# A nanobody against the Archaeoglobus UPF0251 protein AF_0666

Target, AF_0666: MFRWRKGKCRGRKLRDIYISGLPAVRAMIPEPGTGKKPVAINLAEAEALRLVDYEEMSFDDAAAKMGVSKATVWRLVNAARKKMAKAVFEGRAILITKGGELERL

Starting nanobody: QVQLVESGGGLVQAGGSLRLSCTASGRTLSDFTVAWFRQAPGKERDRVSAIEISVNYSWYHDSVKGRFTISRDNAKNTVYLQMNSLKPEDTAVYYCAAGYKFDSDDPDDYDYWGQGTQVTVSS

Backbone model:
């Protein structure tokens, strides 16, 4: 179990997001490669996609596990899905960004 | 747990060339976005170039595009900055930095820094 915060933002409240599994890779590489700018997926987006689409959890169960609202899970999953589609159809690598503060619990 | 060591700086005449090297120990640079920053006296650190090694993607500041080339040698865990057609305005301390955040020009998003290497371009 990990606690993650998106970036460092002085003077602004940042909520924690709980991550229960880390991606196995930093990148997915297209074949053929195009050299175009990669599509970046952050850890919260990757976790929401994992819980909902890989683990087949309901949005309610995923929200509870991540410590966020159901609406937040919906937004994260939809962002991740759109980024996956964009990567495929534009021939762009997918980069899993771990930026922000990650703490093992 | 990553140590970065720059080398290759020096004094060169305008129009000349230098190649900077950044060698890492502790972890592979493929785990990171690697960037070159430069800082002239009285100025902020500015991102000059970056490479995302895992996907072979490179970025250049407009002021150096066409003159500078970032590259890597994964076997040596090293990133290079080939600087051609150098101008006096390129005079600065050049720093190698590594971080996890993609496409950031903010020095605070980079977790590991080298000590810097001086580049001086005389007219």
């Amino acid at each position: 179990m990990f606690r993650w915060r998106k970036g460092k933002c002085r003077g602004r409240k940042l909520r924690d997001i709980y991550i229960s599994g880390l991606p196995a890779v930093r990148a997915m590489i297209p074949e053929p490669g195009t050299g175009k700018k990669p599509v970046a997926i952050n850890l919260a987006e990757a976790e929401a996609l994992r819980l909902v689409d890989y683990e087949e959890m309901s949005f309610d169960d995923a929200a509870a596990k991540m410590g966020v609202s159901k609406a937040t899970v919906w937004r994260l999953v939809n962002a991740a899905r759109k980024k996956m589609a964009k990567a495929v159809f534009e021939g762009r690598a997918i980069l899993i960004t771990k930026g922000g503060e990650l703490e093992r619990l | 747990q990553v140590q970065l060591v720059e080398s290759g700086g020096g004094l060169v005449q305008a129009g000349g060339s230098l190649r900077l090297s950044c060698t890492a120990s502790g972890r592979t640079l493929s785990d990171f976005t690697v960037a070159w920053f430069r800082q002239a006296p009285g100025k902020e650190r500015d991102r000059v170039s970056a490479i995302e090694i895992s996907v072979n993607y490179s970025w250049y500041h407009d002021s150096v595009k066409g003159r500078f080339t970032i590259s890597r040698d994964n076997a040596k865990n090293t990133v290079y900055l080939q600087m051609n057609s150098l101008k006096p305005e390129d005079t600065a301390v050049y720093y190698c930095a590594a971080g996890y955040k993609f496409d950031s020009d903010d020095p605070d998003d980079y977790d590991y820094w080298g000590q810097g290497t001086q580049v001086t371009v005389s007219s």

The site combined target loop residues, including Arg26, Ile29, Lys37, Pro38 and Lys98, with Leu95 on a strand. The nanobody's CDR2 lay against Arg26, Ile29 and Pro38, while CDR3 reached Lys37, Leu95 and Lys98. Numbering is sequential along each chain, without an antibody scheme.

All structures and binding effects here were computed, not measured. Each trial was made on the reference, the best design so far, and its swaps were kept only if they improved on it. Swapped residues are always the nanobody's, and their contact partners the target's.

## CDR3 and the Lys98 loop

Trial 1 changed tyrosine 100 to leucine and lysine 101 to tyrosine. Tyr100 had rested against Lys98, and Lys101 had grazed Gly99. Predicted affinity increased greatly, making this the reference. Leu100 kept Lys98 and added a backbone hydrogen bond with Gly99. Tyr101 lay on the target's Gly99 and Gly100, hydrogen-bonding to the backbone at Lys6 and Gly100. A ring probably suited this exposed backbone better than a flexible lysine, though either swap could have contributed.

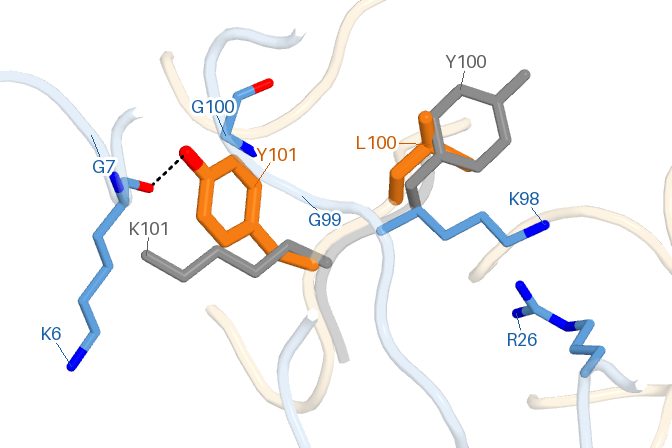
Leu100 and Tyr101 near the target's Lys98, Gly99 and Gly100, with old side chains gray, new ones orange and target residues blue. Dashes in these pictures mark polar contacts in a single prediction; the text follows the consensus of the predictions, so the two can differ.

Trial 2 swapped serine 54 to arginine and aspartate 103 to leucine. Ser54 had gained a hydrogen bond to Arg26, and Asp103 formed a salt bridge with Lys37. The pair was predicted to be strongly deleterious. The pose shifted, leaving Arg54 brushing Ile29 and Leu103 against Thr97. Both swaps made the nanobody more positive, probably a poor match for this basic surface.

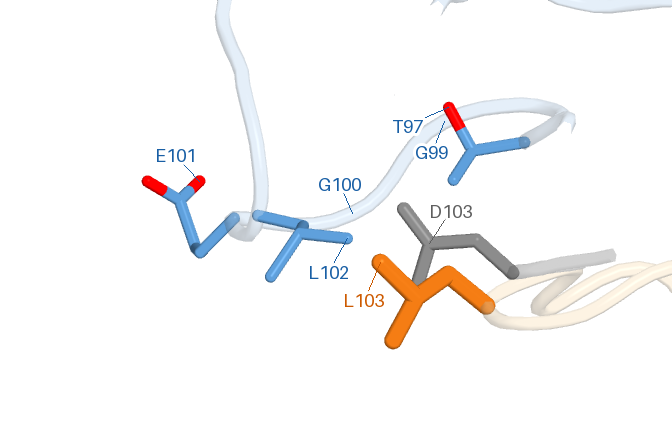
Aspartate 103 to leucine near the target's Thr97 and Gly99, with the old binder laid onto the new pose.

## The Ile29 and Leu95 patch, and Arg26

In trial 3, aspartate 31 became glutamate and valine 55 became leucine. Asp31 had hydrogen-bonded to Arg26 through its backbone, while Val55 touched Ile29, Pro38 and Ala93. The variant came out ahead in the prediction and became the reference, carrying all four swaps from trials 1 and 3. Glu31 kept the backbone bond, and Leu55 reached Ala27 and Leu95 as well, plausibly filling the hydrophobic patch better. The pose also shifted: the nanobody's Phe32 and Leu100 now engaged Arg26, and its Tyr101 met Leu43 on a target helix.

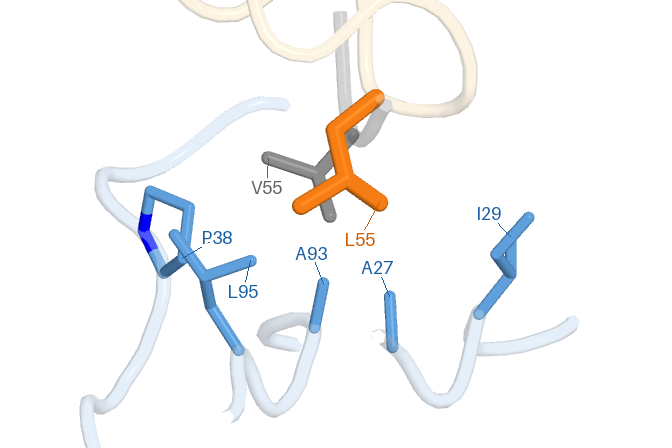
Valine 55 to leucine among the target's Ala27, Ile29, Pro38, Ala93 and Leu95.

Trial 4 took leucine 55 to phenylalanine and leucine 100 to aspartate, altering the residues on that patch and against Arg26, respectively. Predicted affinity decreased sharply. Phe55 kept the same partners, but Asp100 only skimmed Arg26, Thr97 and Lys98. Lost packing at 100 may have mattered, as may a ring's fit at 55.

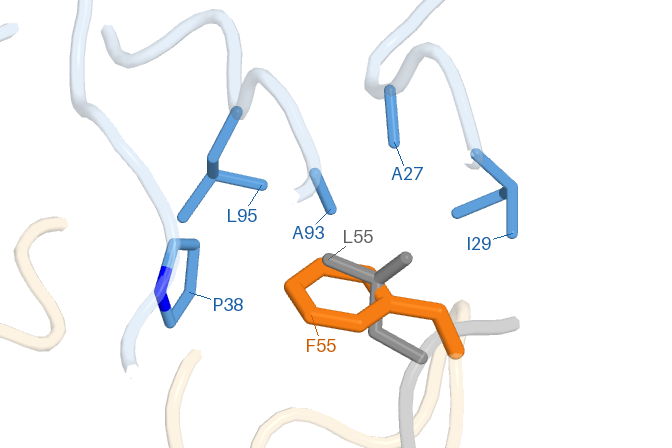
Leucine 55 to phenylalanine beside the target's Ile29, Pro38 and Leu95.

Trial 5 changed glutamate 52 to tyrosine and aspartate 109 to glutamate. Glu52 had paired with Arg26 and touched Leu95; Asp109 had paired with Lys98. The combination was computed to be highly unfavorable. No reliable binding arrangement emerged. Removing the charge facing Arg26 seems the likelier cause, since position 109 stayed acidic.

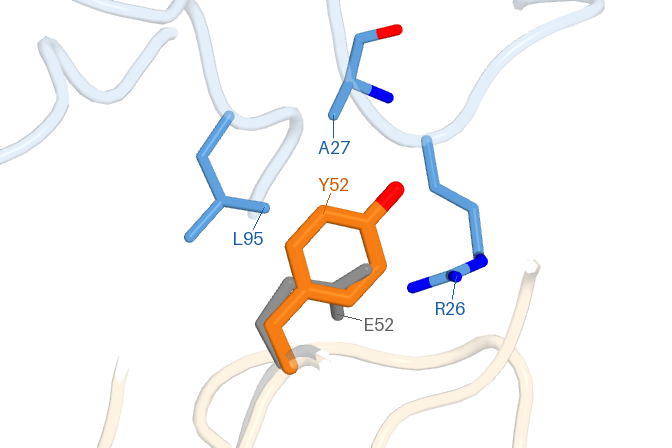
Glutamate 52 to tyrosine near the target's Arg26 and Leu95, with the variant laid onto the earlier pose.

Trial 6 swapped phenylalanine 32 to leucine and glutamate 52 to aspartate. Both old residues engaged Arg26, Phe32 through its backbone and Glu52 through its charge. This design underperformed in silico. Asp52 kept the salt bridge but lost Leu95, while the backbone bonds from positions 30 and 32 to Arg26 disappeared. Charge alone was apparently insufficient; reach and CDR1 shape may also have counted.

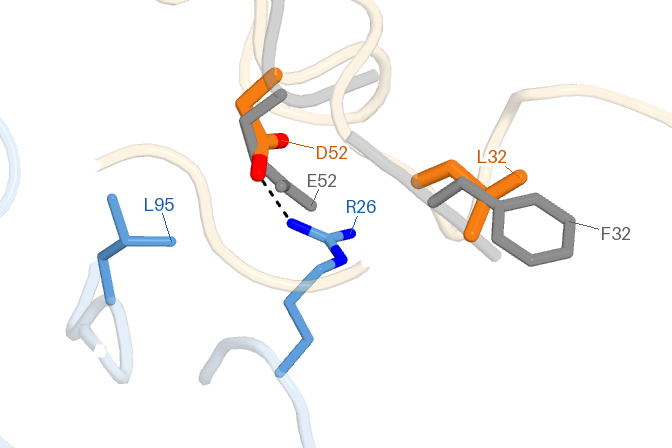
Glutamate 52 to aspartate and phenylalanine 32 to leucine, with the target's Arg26 and Leu95.

## Leu43, Pro38 and their surroundings

Trial 7 returned glutamate 31 to aspartate and changed tyrosine 101 to glutamine. Glu31's backbone had bonded to Arg26, and Tyr101 lay against Leu43 and Lys98. The variant fell far behind in the prediction and could not be placed with confidence. Earlier designs had accommodated Asp31, so suspicion fell on the missing ring.

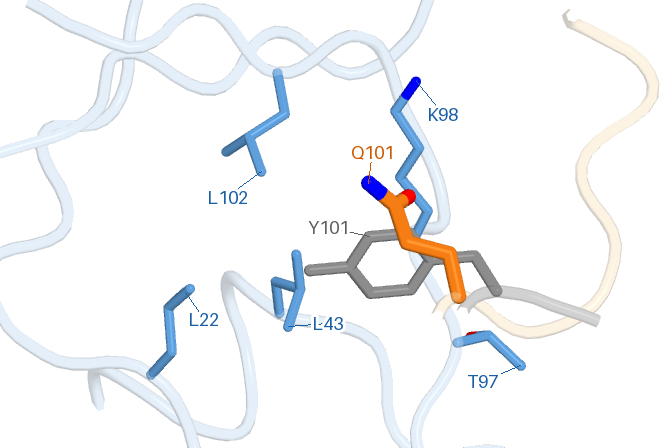
Tyrosine 101 to glutamine near the target's Leu43 and Lys98, with the variant laid onto the earlier pose.

Trial 8 changed serine 54 to aspartate and tyrosine 101 to arginine. Ser54 by now only brushed Arg26, Ala27 and Ile29, whereas Tyr101 spanned Leu43 and Lys98. Predicted affinity dropped steeply. In a different pose, Asp54 formed a salt bridge with Arg26, but Arg101 had no lasting contact. Arginine was probably ill suited to a spot between a leucine and a lysine.

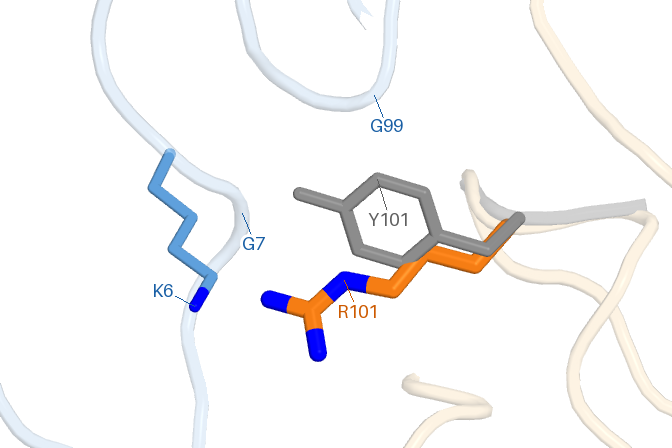
Tyrosine 101 to arginine with the target's Lys6, Gly7 and Gly99, the old binder laid onto the new pose.

Trial 9 took tyrosine 57 to glutamate and tyrosine 101 to histidine. The first had covered Lys37 and Pro38, the second Leu43 and Lys98. The swaps were predicted to be severely deleterious, and the pose was left undetermined. Both reduced the nonpolar surface available for packing, a likely cost.

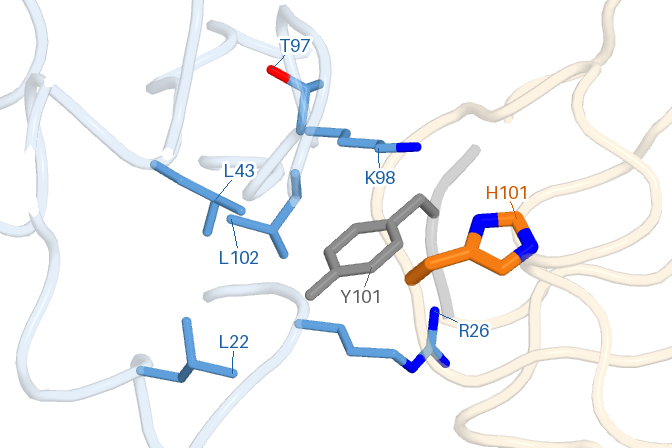
Tyrosine 101 to histidine near the target's Leu43 and Lys98, with the variant laid onto the earlier pose.

In trial 10, tyrosine 57 became valine and leucine 100 reverted to tyrosine. They had touched Lys37 and Pro38, and Arg26, respectively. The result was computed to be unfavorable. Tyr100 still leaned on Arg26, but Val57 retained only Pro38, apparently too short to reach Lys37.

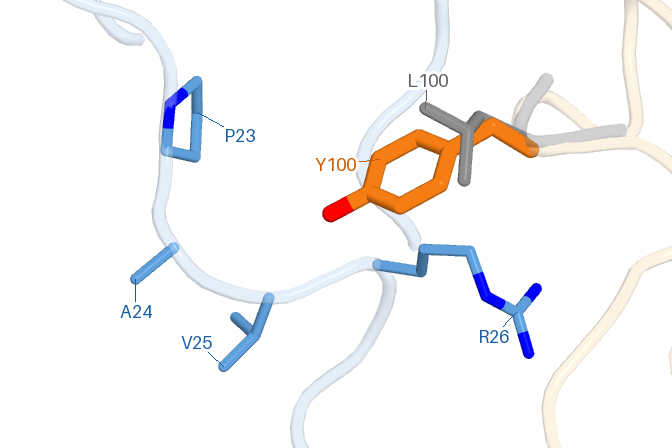
Leucine 100 to tyrosine beside the target's Val25 and Arg26.

## CDR1 and the partners of Arg26

Trial 11 swapped glutamate 31 to leucine and leucine 55 to tyrosine, changing a backbone partner of Arg26 and the residue on the Ile29 patch. It underperformed badly in silico, with no dependable pose. As in trial 4, a ring at 55 may have fitted poorly, though a negative charge near Arg26 was also lost.

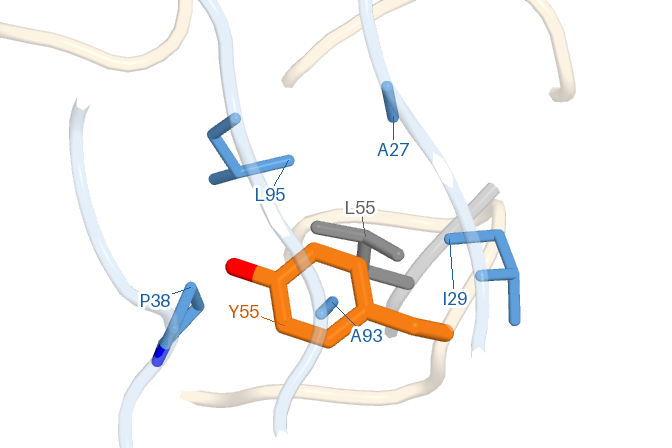
Leucine 55 to tyrosine with the target's Ile29, Pro38 and Leu95.

Trial 12 changed threonine 33 to arginine and tyrosine 101 to tryptophan. Thr33 had grazed Arg26, and Tyr101 rested on Leu43 and Lys98. Predicted affinity decreased. Trp101 kept both partners and added Thr97. Arg33 hydrogen-bonded to the Arg26 backbone but brought like charges together, and Phe32 lost its bond there. Repulsion may have outweighed the added contacts.

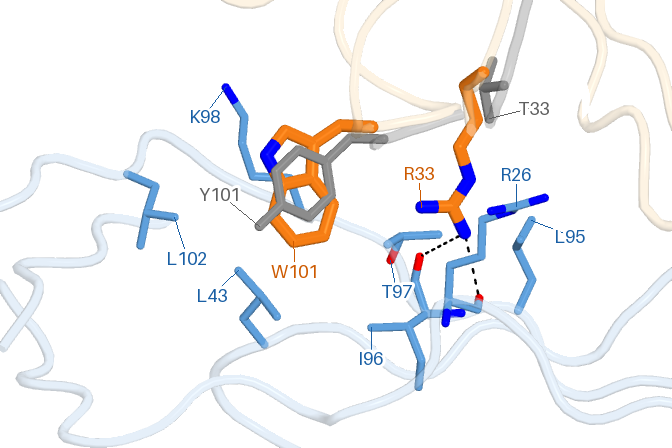
Tyrosine 101 to tryptophan and threonine 33 to arginine, with the target's Arg26, Leu43, Thr97 and Lys98.

Trial 13 took phenylalanine 32 to tyrosine and tyrosine 57 to threonine. Phe32's backbone had bonded to Arg26, and Tyr57 covered Lys37 and Pro38. The design came out behind in the prediction. Tyr32 lost the bond, and Thr57, like valine before it, reached only Pro38. Either loss could account for the result.

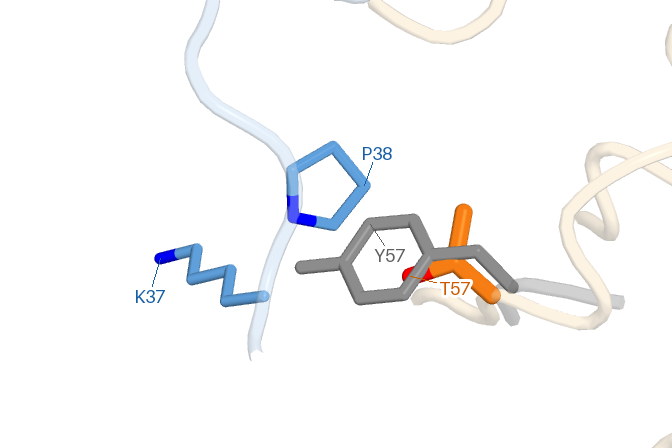
Tyrosine 57 to threonine beside the target's Lys37 and Pro38.

Trial 14 swapped phenylalanine 32 to aspartate and serine 54 to tryptophan, replacing a backbone partner of Arg26 and a residue that brushed it. This was computed to be very unfavorable. Asp32 made no persistent contact, and Trp54 only skimmed Arg26 and Ala27. Since every replacement at 32 lost the backbone bond, phenylalanine may have held CDR1 in shape.

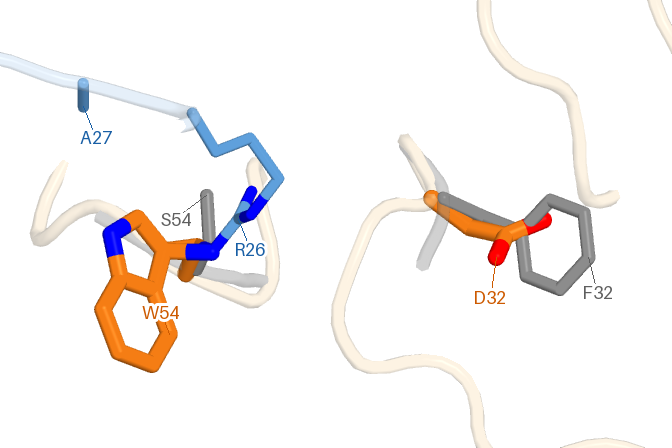
Serine 54 to tryptophan and phenylalanine 32 to aspartate near the target's Arg26 and Ala27, the old binder laid onto the new pose.

## CDR3 between Arg26 and Thr97

Trial 15 changed leucine 100 to tryptophan and tyrosine 101 to asparagine. Leu100 had leaned on Arg26, and Tyr101 on Leu43 and Lys98. Predicted affinity fell substantially, and no convincing pose was found. Asparagine presumably could not replace the ring's packing, and tryptophan may have crowded Arg26.

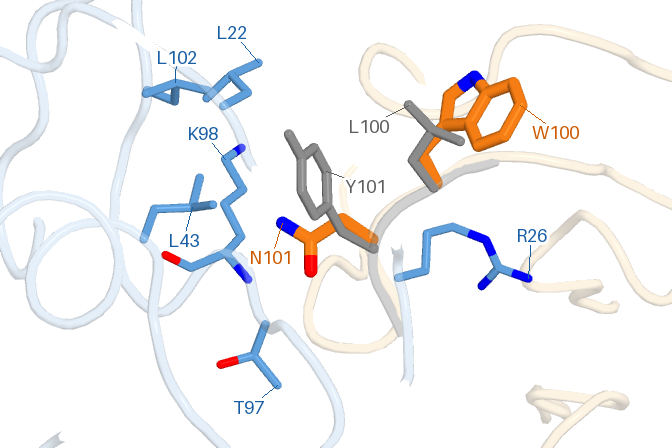
Leucine 100 to tryptophan and tyrosine 101 to asparagine near the target's Arg26, Leu43 and Lys98, the variant laid onto the earlier pose.

Trial 16 swapped threonine 33 to glutamine and aspartate 103 to glutamine. Thr33 grazed Arg26, while Asp103 now touched Thr97 and Lys98 and hydrogen-bonded to the backbone of Lys98 and Gly99. The variant finished far behind in the prediction. In a shifted pose, Gln33 lay against Arg26, and Gln103 touched Leu95 and Thr97, with backbone bonds to Ile96 and Lys98. The nanobody's Leu55 lost Leu95. As in trial 2, removing Asp103 may have unsettled the pose.

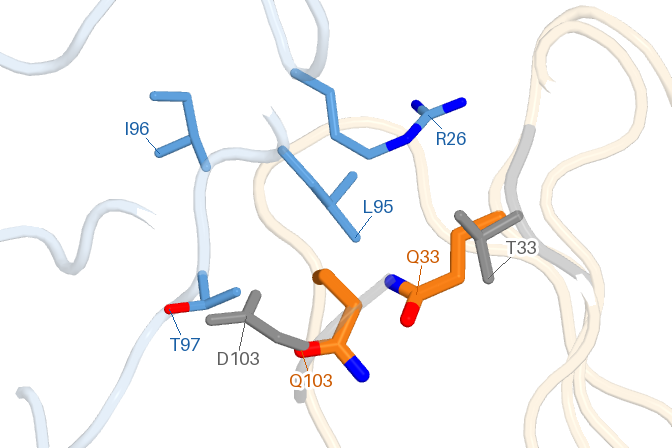
Aspartate 103 and threonine 33 to glutamine near the target's Arg26, Leu95 and Thr97, the old binder laid onto the new pose.

## What the target wants

The best design overall was that of trial 3, with Glu31, Leu55, Leu100 and Tyr101. It far outperformed the start in silico, with moderate confidence in its modelled interface.

Final nanobody: QVQLVESGGGLVQAGGSLRLSCTASGRTLSEFTVAWFRQAPGKERDRVSAIEISLNYSWYHDSVKGRFTISRDNAKNTVYLQMNSLKPEDTAVYYCAAGLYFDSDDPDDYDYWGQGTQVTVSS

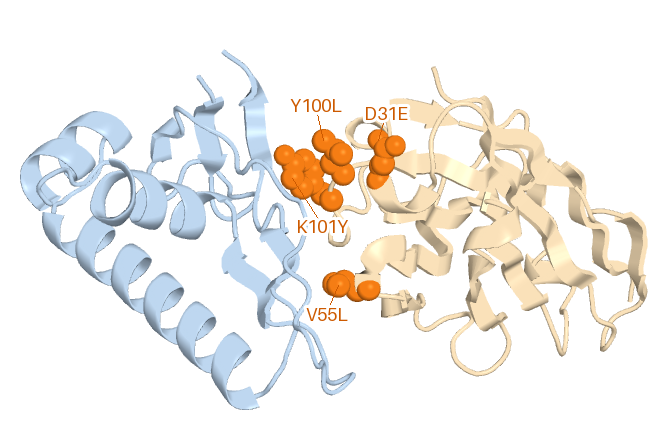
The final complex, with the target pale blue, the nanobody pale orange and side chains differing from the start as orange spheres.

Because swaps came in pairs, preferences at single positions remain inferences. The predictions favored surrounding the target's Arg26 with the nanobody's Glu52, Leu100 and backbone at 30 to 32, keeping Glu31 and Phe32. They favored leucine at 55 for the Ile29 and Leu95 patch, tyrosine at 57 across Lys37 and Pro38, and tyrosine at 101 against Leu43 and Lys98. Aspartates at 103 and 109 suited the Lys98 loop.

The predictions argued against added positive charge near Arg26, rings at 55, short residues at 57, smaller polar or charged residues at 101, and giving up the acids at 52 or 103.